The site on TusB, an archaeal sulfurtransferase complex subunit, posed a problem of mixed chemistry. Its helix, strands and loops set greasy side chains beside charged ones, and a binder had to cover the former without stranding the latter away from water.

The target sequence: MSTLFVIGRPLETETVLATMEGLVAKGEEVHVIFVQGGVVNAADEKLMRRMSFASSLSCLDADAEVIDGVKRVDYLGWVRLIEECEKMVSWT

The starting nanobody: QVQLVESGGGLVQAGGSLRLSCAASGYTSSIYAMGWFRQAPGKEREGVAAMFFGIDLILYADSVKGRFTISRDKGKNTVYLQMDSLKPEDTATYYCAAVLVTRSGRISVQWGQGTQVTVSS

Predicted starting complex, target first:
């Protein structure tokens, strides 16, 4: 089972991270894409290391500054992620 | 099931304009986003513009920013792509796509049949 998390805000609480980790602990894949105001997360070195459990980390902004390991994607890249995943959860 | 019908393509001179429409019918309450892709012969399909209904987000490919505008008819499940200042490089088959999300979070993508846009120099 694979879940795509769409993150549209700064991640300032442990609740979403704990949910993601819980899915990974069950052997599920977690994919994350940062959008809009959430793109700031992709430049946060401590946070990106904290999220290394994710199967992929992507940022929907071609001009964003991102930490190594985060892939900048366009709209096509987002649709491909959606097609690869079984579920989607939004935190916006 | 959602069905998508594109229209509005055609042949136009460089610098001209076209307006594409994509009408959604069927079980439209599950639509999370609608948008446009394009594919020229021998090239990969690329994203052009999208409107995400659930999170108030509009996206454009860099190559069309400032020239193309996506919009929605609020009383109908129809999205439009206004294409201005067209270039020969915009020549492609344009596909409408809808991202569907169920209450349980299950996702799928529905594609239209495509409409041809040809821009002559």
């Amino acid at each position: 089972m694979s879940t795509l998390f769409v993150i549209g805000r700064p991640l300032e609480t442990e609740t979403v991270l704990a949910t993601m980790e819980g899915l990974v602990a069950k052997g599920e894949e977690v994919h994350v894409i940062f959008v809009q105001g959430g793109v700031v997360n992709a430049a946060d070195e401590k946070l990106m290391r904290r999220m290394s459990f994710a199967s992929s980390l992507s940022c929907l902004d071609a001009d964003a500054e991102v930490i190594d390991g985060v892939k900048r994607v366009d709209y096509l890249g987002w649709v491909r992620l959606i097609e690869e995943c079984e579920k989607m959860v939004s935190w916006t | 099931q959602v069905q998508l019908v594109e229209s509005g393509g055609g042949l136009v001179q460089a610098g001209g304009s076209l307006r594409l429409s994509c009408a959604a019918s069927g079980y439209t309450s599950s639509i999370y986003a609608m948008g446009w892709f394009r594919q020229a012969p021998g090239k990969e399909r690329e994203g052009v513009a999208a409107m995400f209904f659930g999170i108030d987000l509009i996206l454009y490919a860099d190559s069309v920013k400032g020239r193309f505008t996506i919009s929605r008819d609020k009383g109908k499940n129809t999205v439009y792509l206004q294409m201005d200042s067209l270039k020969p490089e915009d020549t492609a088959t344009y596909y409408c796509a809808a991202v569907l999300v169920t209450r349980s979070g299950r996702i799928s993508v529905q594609w239209g049949q495509g409409t041809q846009v040809t821009v002559s120099s």

Residues are numbered sequentially along each chain, not by an antibody scheme. Every structure and binding outcome here was predicted, and none was measured. Each design was built on the best one so far, the incumbent.

## Design 1: G105L

The edit G105L added a side chain in the binder's CDR3. The glycine had no assignable contacts, because the starting nanobody could not be placed reliably on the target. After G105L, the binder showed a predicted gain in affinity, and this design became the incumbent. L105 lay against target K87 and formed a backbone-to-backbone hydrogen bond with M88. Leucine probably helped anchor the loop by covering the hydrocarbon stem of the lysine.

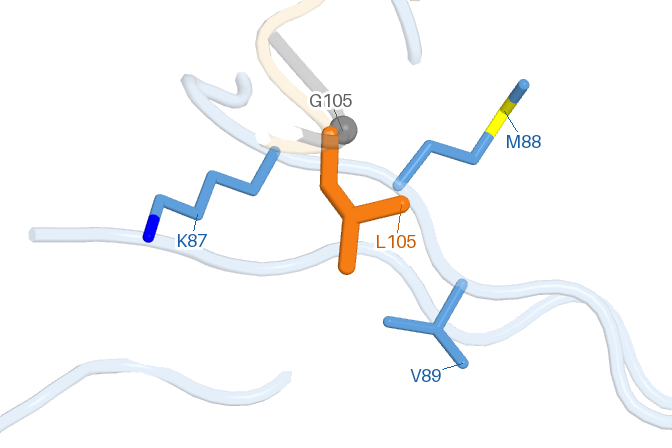
G105L beside target K87, M88 and V89, with the old side chain gray, the new one orange and the target's residues blue. The close-ups each come from a single predicted structure, whose polar contacts are dashed; a bond that most other predictions lack is treated as absent in the text.

## Design 2: V109M

V109M lengthened a CDR3 residue that rested on target E83. With this edit, predicted affinity held, and valine stayed. Methionine reached V79 as well as E83, but its greater flexibility may have offset the added contact.

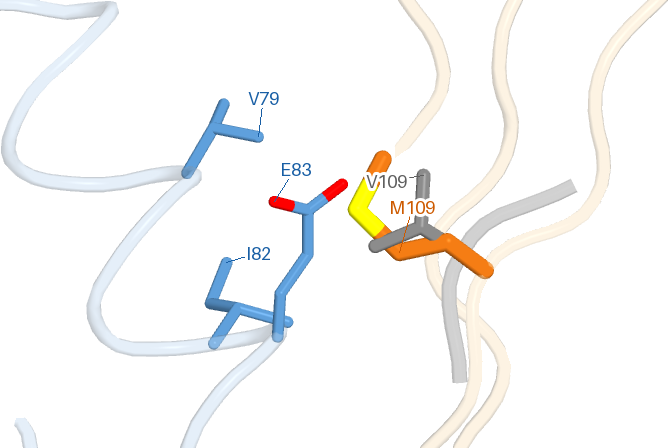
V109M with target V79, I82 and E83.

## Design 3: Y32I and L57N

Y32I replaced a CDR1 tyrosine that touched target M88 and hydrogen-bonded to S90, while L57N replaced a CDR2 leucine lying against Q36 and W78. As modeled, the pair severely impaired binding and was discarded. No reliable pose remained. Losing the tyrosine's ring and hydroxyl, or putting a polar amide beside the tryptophan, could each have been responsible.

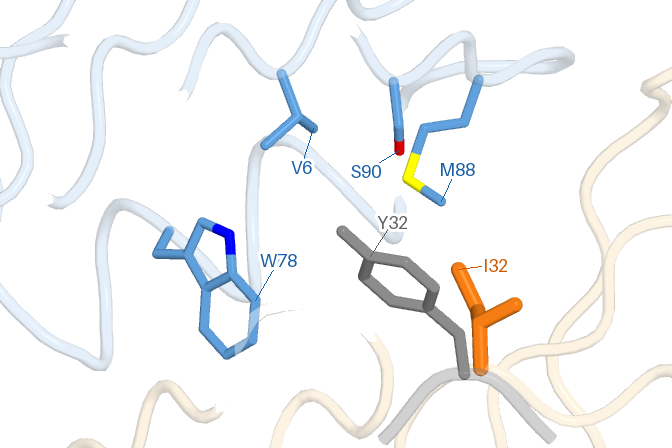
Y32I with target V6, W78, M88 and S90.

## Design 4: S104T

S104T added a methyl group to a CDR3 serine that only grazed target K87. The edit left the predicted interaction alone and was not kept. Threonine was just as peripheral, so the methyl presumably found little to cover.

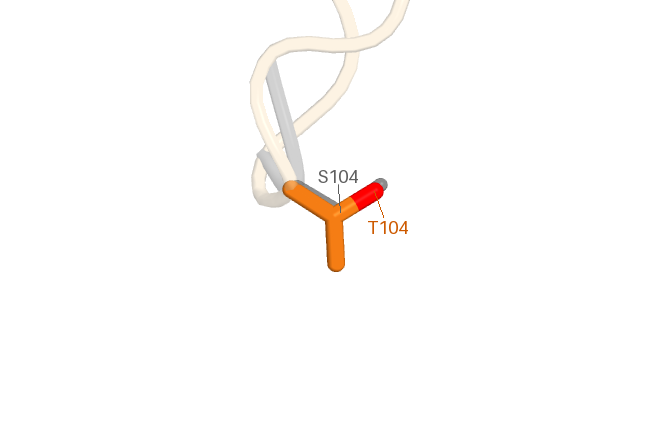
S104T, with no target residue close enough to draw.

## Design 5: I55M

I55M changed a CDR2 residue in contact with target T92. In this variant, predicted binding was about as strong as in the incumbent, which stood. M55 kept T92, reached W78 and made a backbone hydrogen bond to Q36. Either nonpolar side chain seemed to serve here.

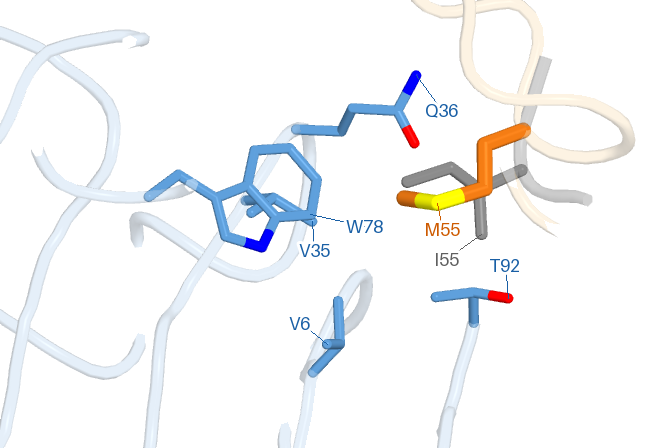
I55M with target V6, V35, Q36, W78 and T92.

## Design 6: I107V

I107V trimmed a CDR3 isoleucine that touched target I82, C85, E86, K87 and M88 and shared a backbone hydrogen bond with E86. After the edit, the binder showed a large gain in predicted affinity and became the incumbent. Valine gave up the packing on C85 and E86 but kept the rest, including the hydrogen bond, while binder V109 gained V79 and I82. The smaller side chain probably let the loop settle closer to the helix.

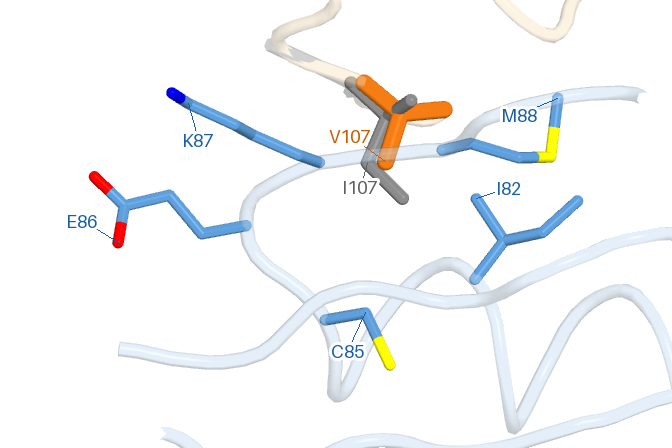
I107V with target I82, C85, E86, K87 and M88.

## Design 7: L59R

L59R put a charge on a CDR2 residue that leaned on target L60. As a result, predicted affinity decreased, and leucine stayed. Arginine left L60 to lie against D61 and form a salt bridge with it. Water competes for both charges in such a pair, which may explain why it did not repay the lost nonpolar contact.

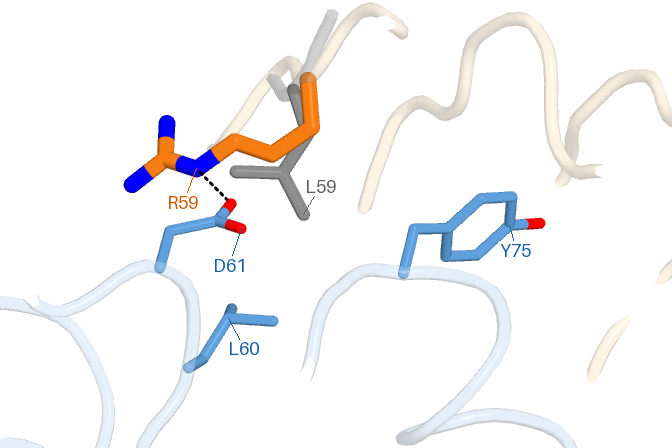
L59R with target L60, D61 and Y75.

## Design 8: D56P and S104G

D56P in CDR2 and S104G in CDR3 replaced residues that merely brushed target Q36 and K87, respectively. The modeled pair impaired binding greatly and was dropped. G104 remained marginal. P56 made a backbone hydrogen bond to Q36, and binder V99 and V107 picked up W78 and E86, respectively. However, binder F52 lost Y75, and I55 lost the W78 contact and Q36 hydrogen bond it had in the incumbent. Proline's rigid ring may have distorted CDR2, although the edits were not separated.

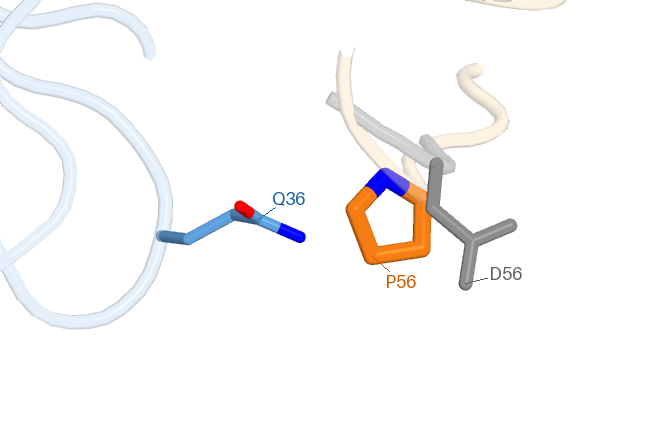
D56P with target Q36.

## Design 9: D56G and I58T

D56G removed the same aspartate at the fringe of target Q36, and I58T changed a CDR2 residue with no consistent target contact. Together they strengthened the predicted interaction, and both entered the incumbent. G56 still only skimmed Q36 and T58 gained no partner, so contacts did not explain the gain. Glycine may have eased a turn, but neither edit could be credited alone.

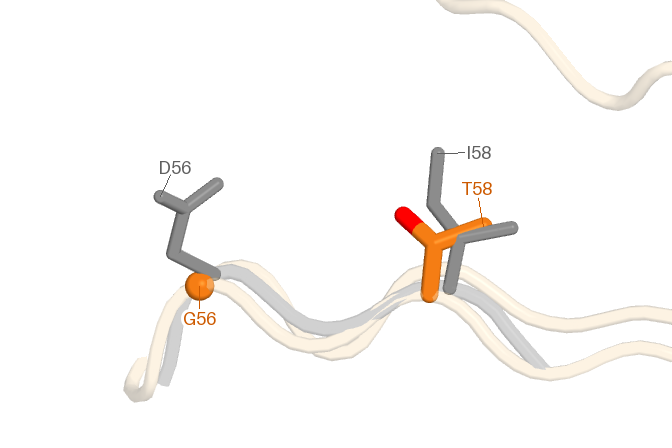
D56G and I58T, with no target residue close enough to draw.

## Design 10: L105I

L105I swapped in an isomer of the CDR3 leucine that covered target K87 and bonded to the M88 backbone. In this variant, predicted binding was far weaker than in the incumbent, so leucine remained. Isoleucine kept both contacts, yet binder W111 lost target V79. Branching next to the backbone may have shifted how the loop sat.

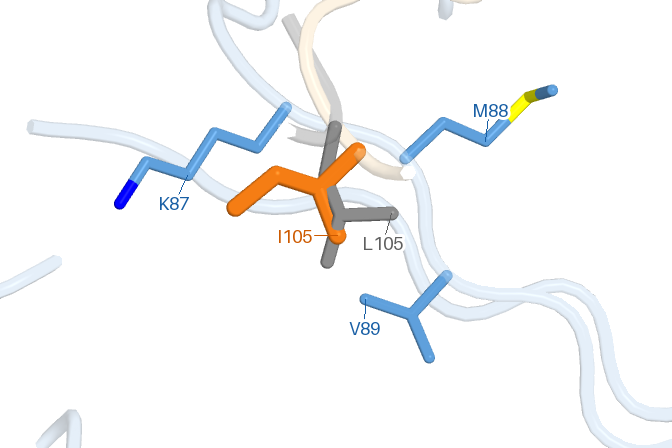
L105I with target K87, M88 and V89.

## Design 11: V99Q

V99Q altered a CDR3 valine seated against target I82. After the edit, the binder showed a large predicted loss in affinity, and the design was set aside. It could no longer be placed with confidence. A longer, polar side chain probably fitted poorly against isoleucine, which offers an amide no hydrogen-bond partner.

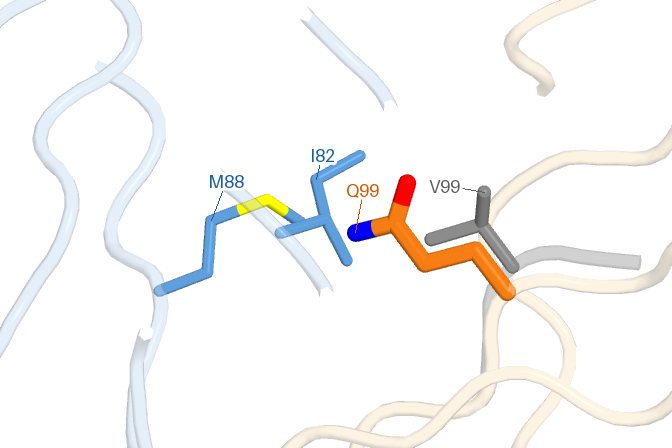
V99Q with target I82 and M88.

## Design 12: F52Y

F52Y added a hydroxyl to the CDR2 ring that met target Y75 and W78. Predicted affinity decreased, and phenylalanine was retained. Tyrosine touched the same residues and gained no hydrogen bond to the target, so its hydroxyl may have been partly buried without compensation.

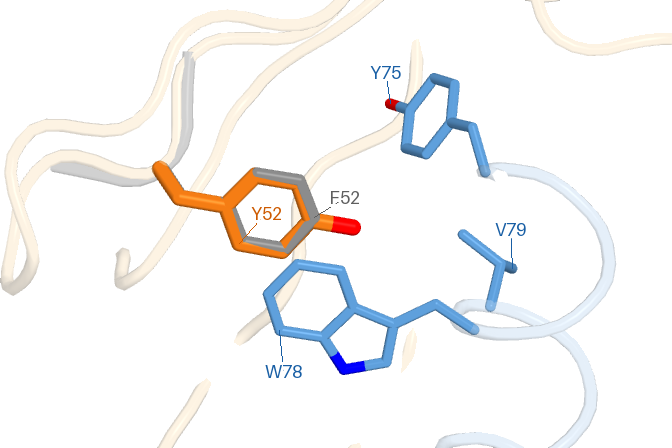
F52Y with target Y75, W78 and V79.

## Design 13: T102N and L105G

In CDR3, T102N changed a residue with no lasting target contact, and L105G removed the leucine that lay on target K87 and bonded to the M88 backbone. In the model, the combination impaired binding and was not adopted. N102 found no partner, while G105 kept the hydrogen bond but lost K87. That loss was the likelier cause, in keeping with design 1, though T102N may have contributed.

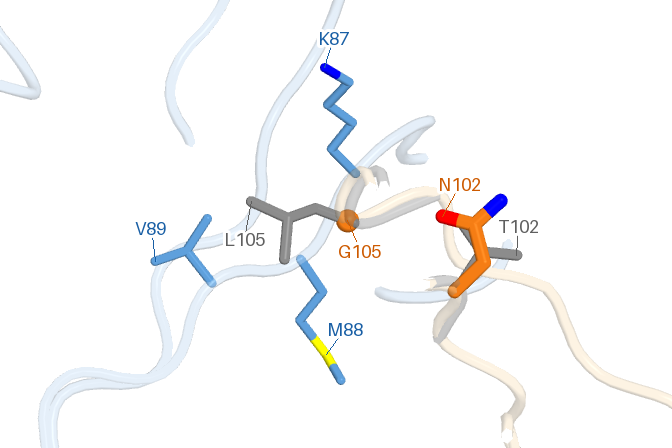
L105G and T102N with target K87, M88 and V89.

## Design 14: A33G

A33G took a methyl group from a CDR1 residue that made no steady contact with the target. The edit strengthened the predicted interaction and joined the incumbent. Glycine made no steady contact either, leaving the gain unexplained. It may have given neighboring binder residues, such as Y32, room to adjust.

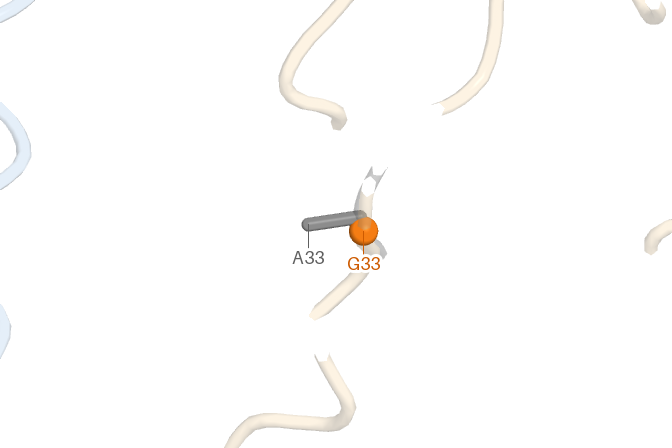
A33G, with no target residue close enough to draw.

## Design 15: S108R

S108R enlarged a CDR3 serine that scarcely reached target I82. In this variant, predicted binding was about as strong as in the incumbent, and serine stayed. Arginine made the same glancing contact and probably pointed into solvent.

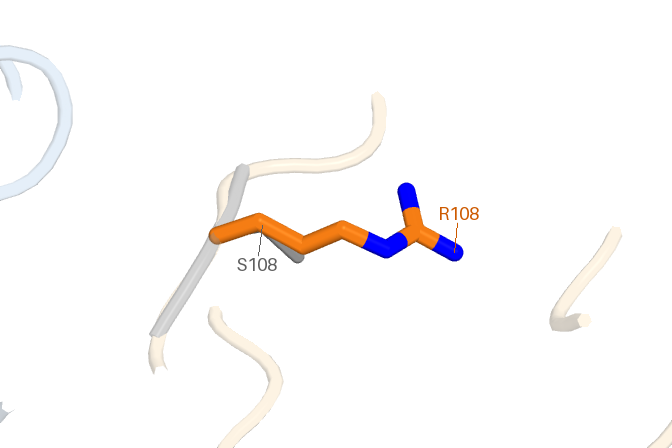
S108R, with no target residue close enough to draw.

## Design 16: S104R

S104R placed a positive charge on the CDR3 residue at the edge of target K87. After the edit, predicted affinity was level with that of the incumbent, which was unchanged. Arginine also only grazed the lysine, suggesting that the like charges could stay apart.

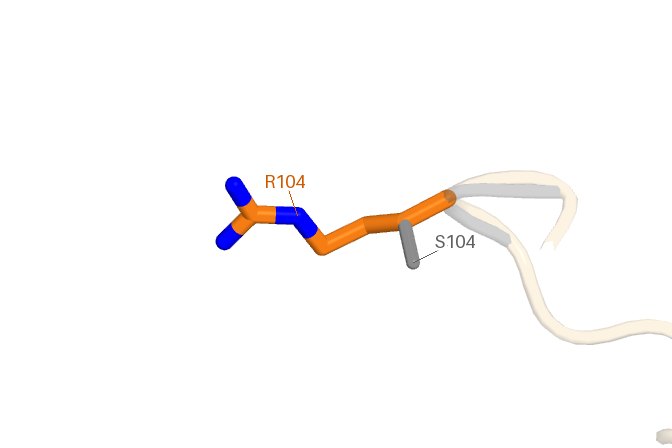
S104R, with no target residue close enough to draw.

## The resulting nanobody

Design 14 was the best overall, carrying A33G, D56G, I58T, G105L and I107V. It had a confidently modeled interface and was predicted to bind far better than the starting nanobody.

Its sequence: QVQLVESGGGLVQAGGSLRLSCAASGYTSSIYGMGWFRQAPGKEREGVAAMFFGIGLTLYADSVKGRFTISRDKGKNTVYLQMDSLKPEDTATYYCAAVLVTRSLRVSVQWGQGTQVTVSS

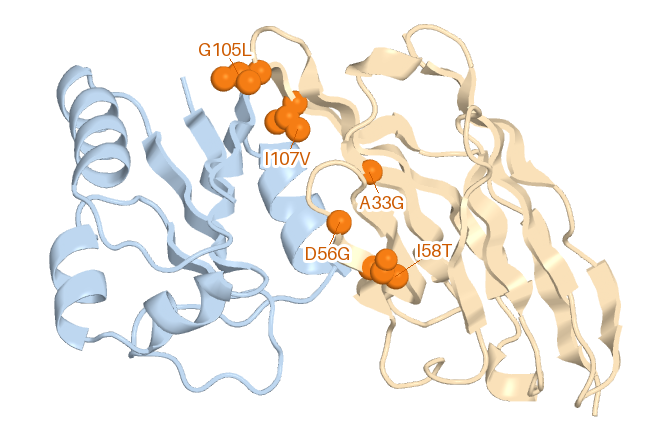
The whole final complex, with the target pale blue, the binder pale orange and the side chains that differ from the start as orange spheres.

## What the target wants

The predictions favored a closely fitted, largely nonpolar cover for the target's helix. Binder F37, A50, F52 and L59 gathered around target Y75, with F52 and L57 on W78 and L59 also on L60. Binder V99, V107 and V109 met I82, and W111 covered V79 while hydrogen-bonding to E83. Phenylalanine suited position 52, leucine 59, and compact valine 99 and 107.

Along the neighboring strand and loop, the models favored backbone hydrogen bonds from binder 105 to target M88 and from 107 to E86, with leucine at 105 covering K87. Binder Y32 added a ring against M88 and a hydrogen bond to S90.

Away from these anchors, the predictions favored glycine at binder 33, and glycine at 56 together with threonine at 58. They tolerated methionine at 55 and 109, arginine at 108, and threonine or arginine at 104. They argued against polar or charged replacements at 52, 59 and 99, even one that made a salt bridge, and against isoleucine at 105 or 107. The paired changes at 32 and 57, proline at 56 with glycine at 104, and asparagine at 102 with glycine at 105 were also disfavored.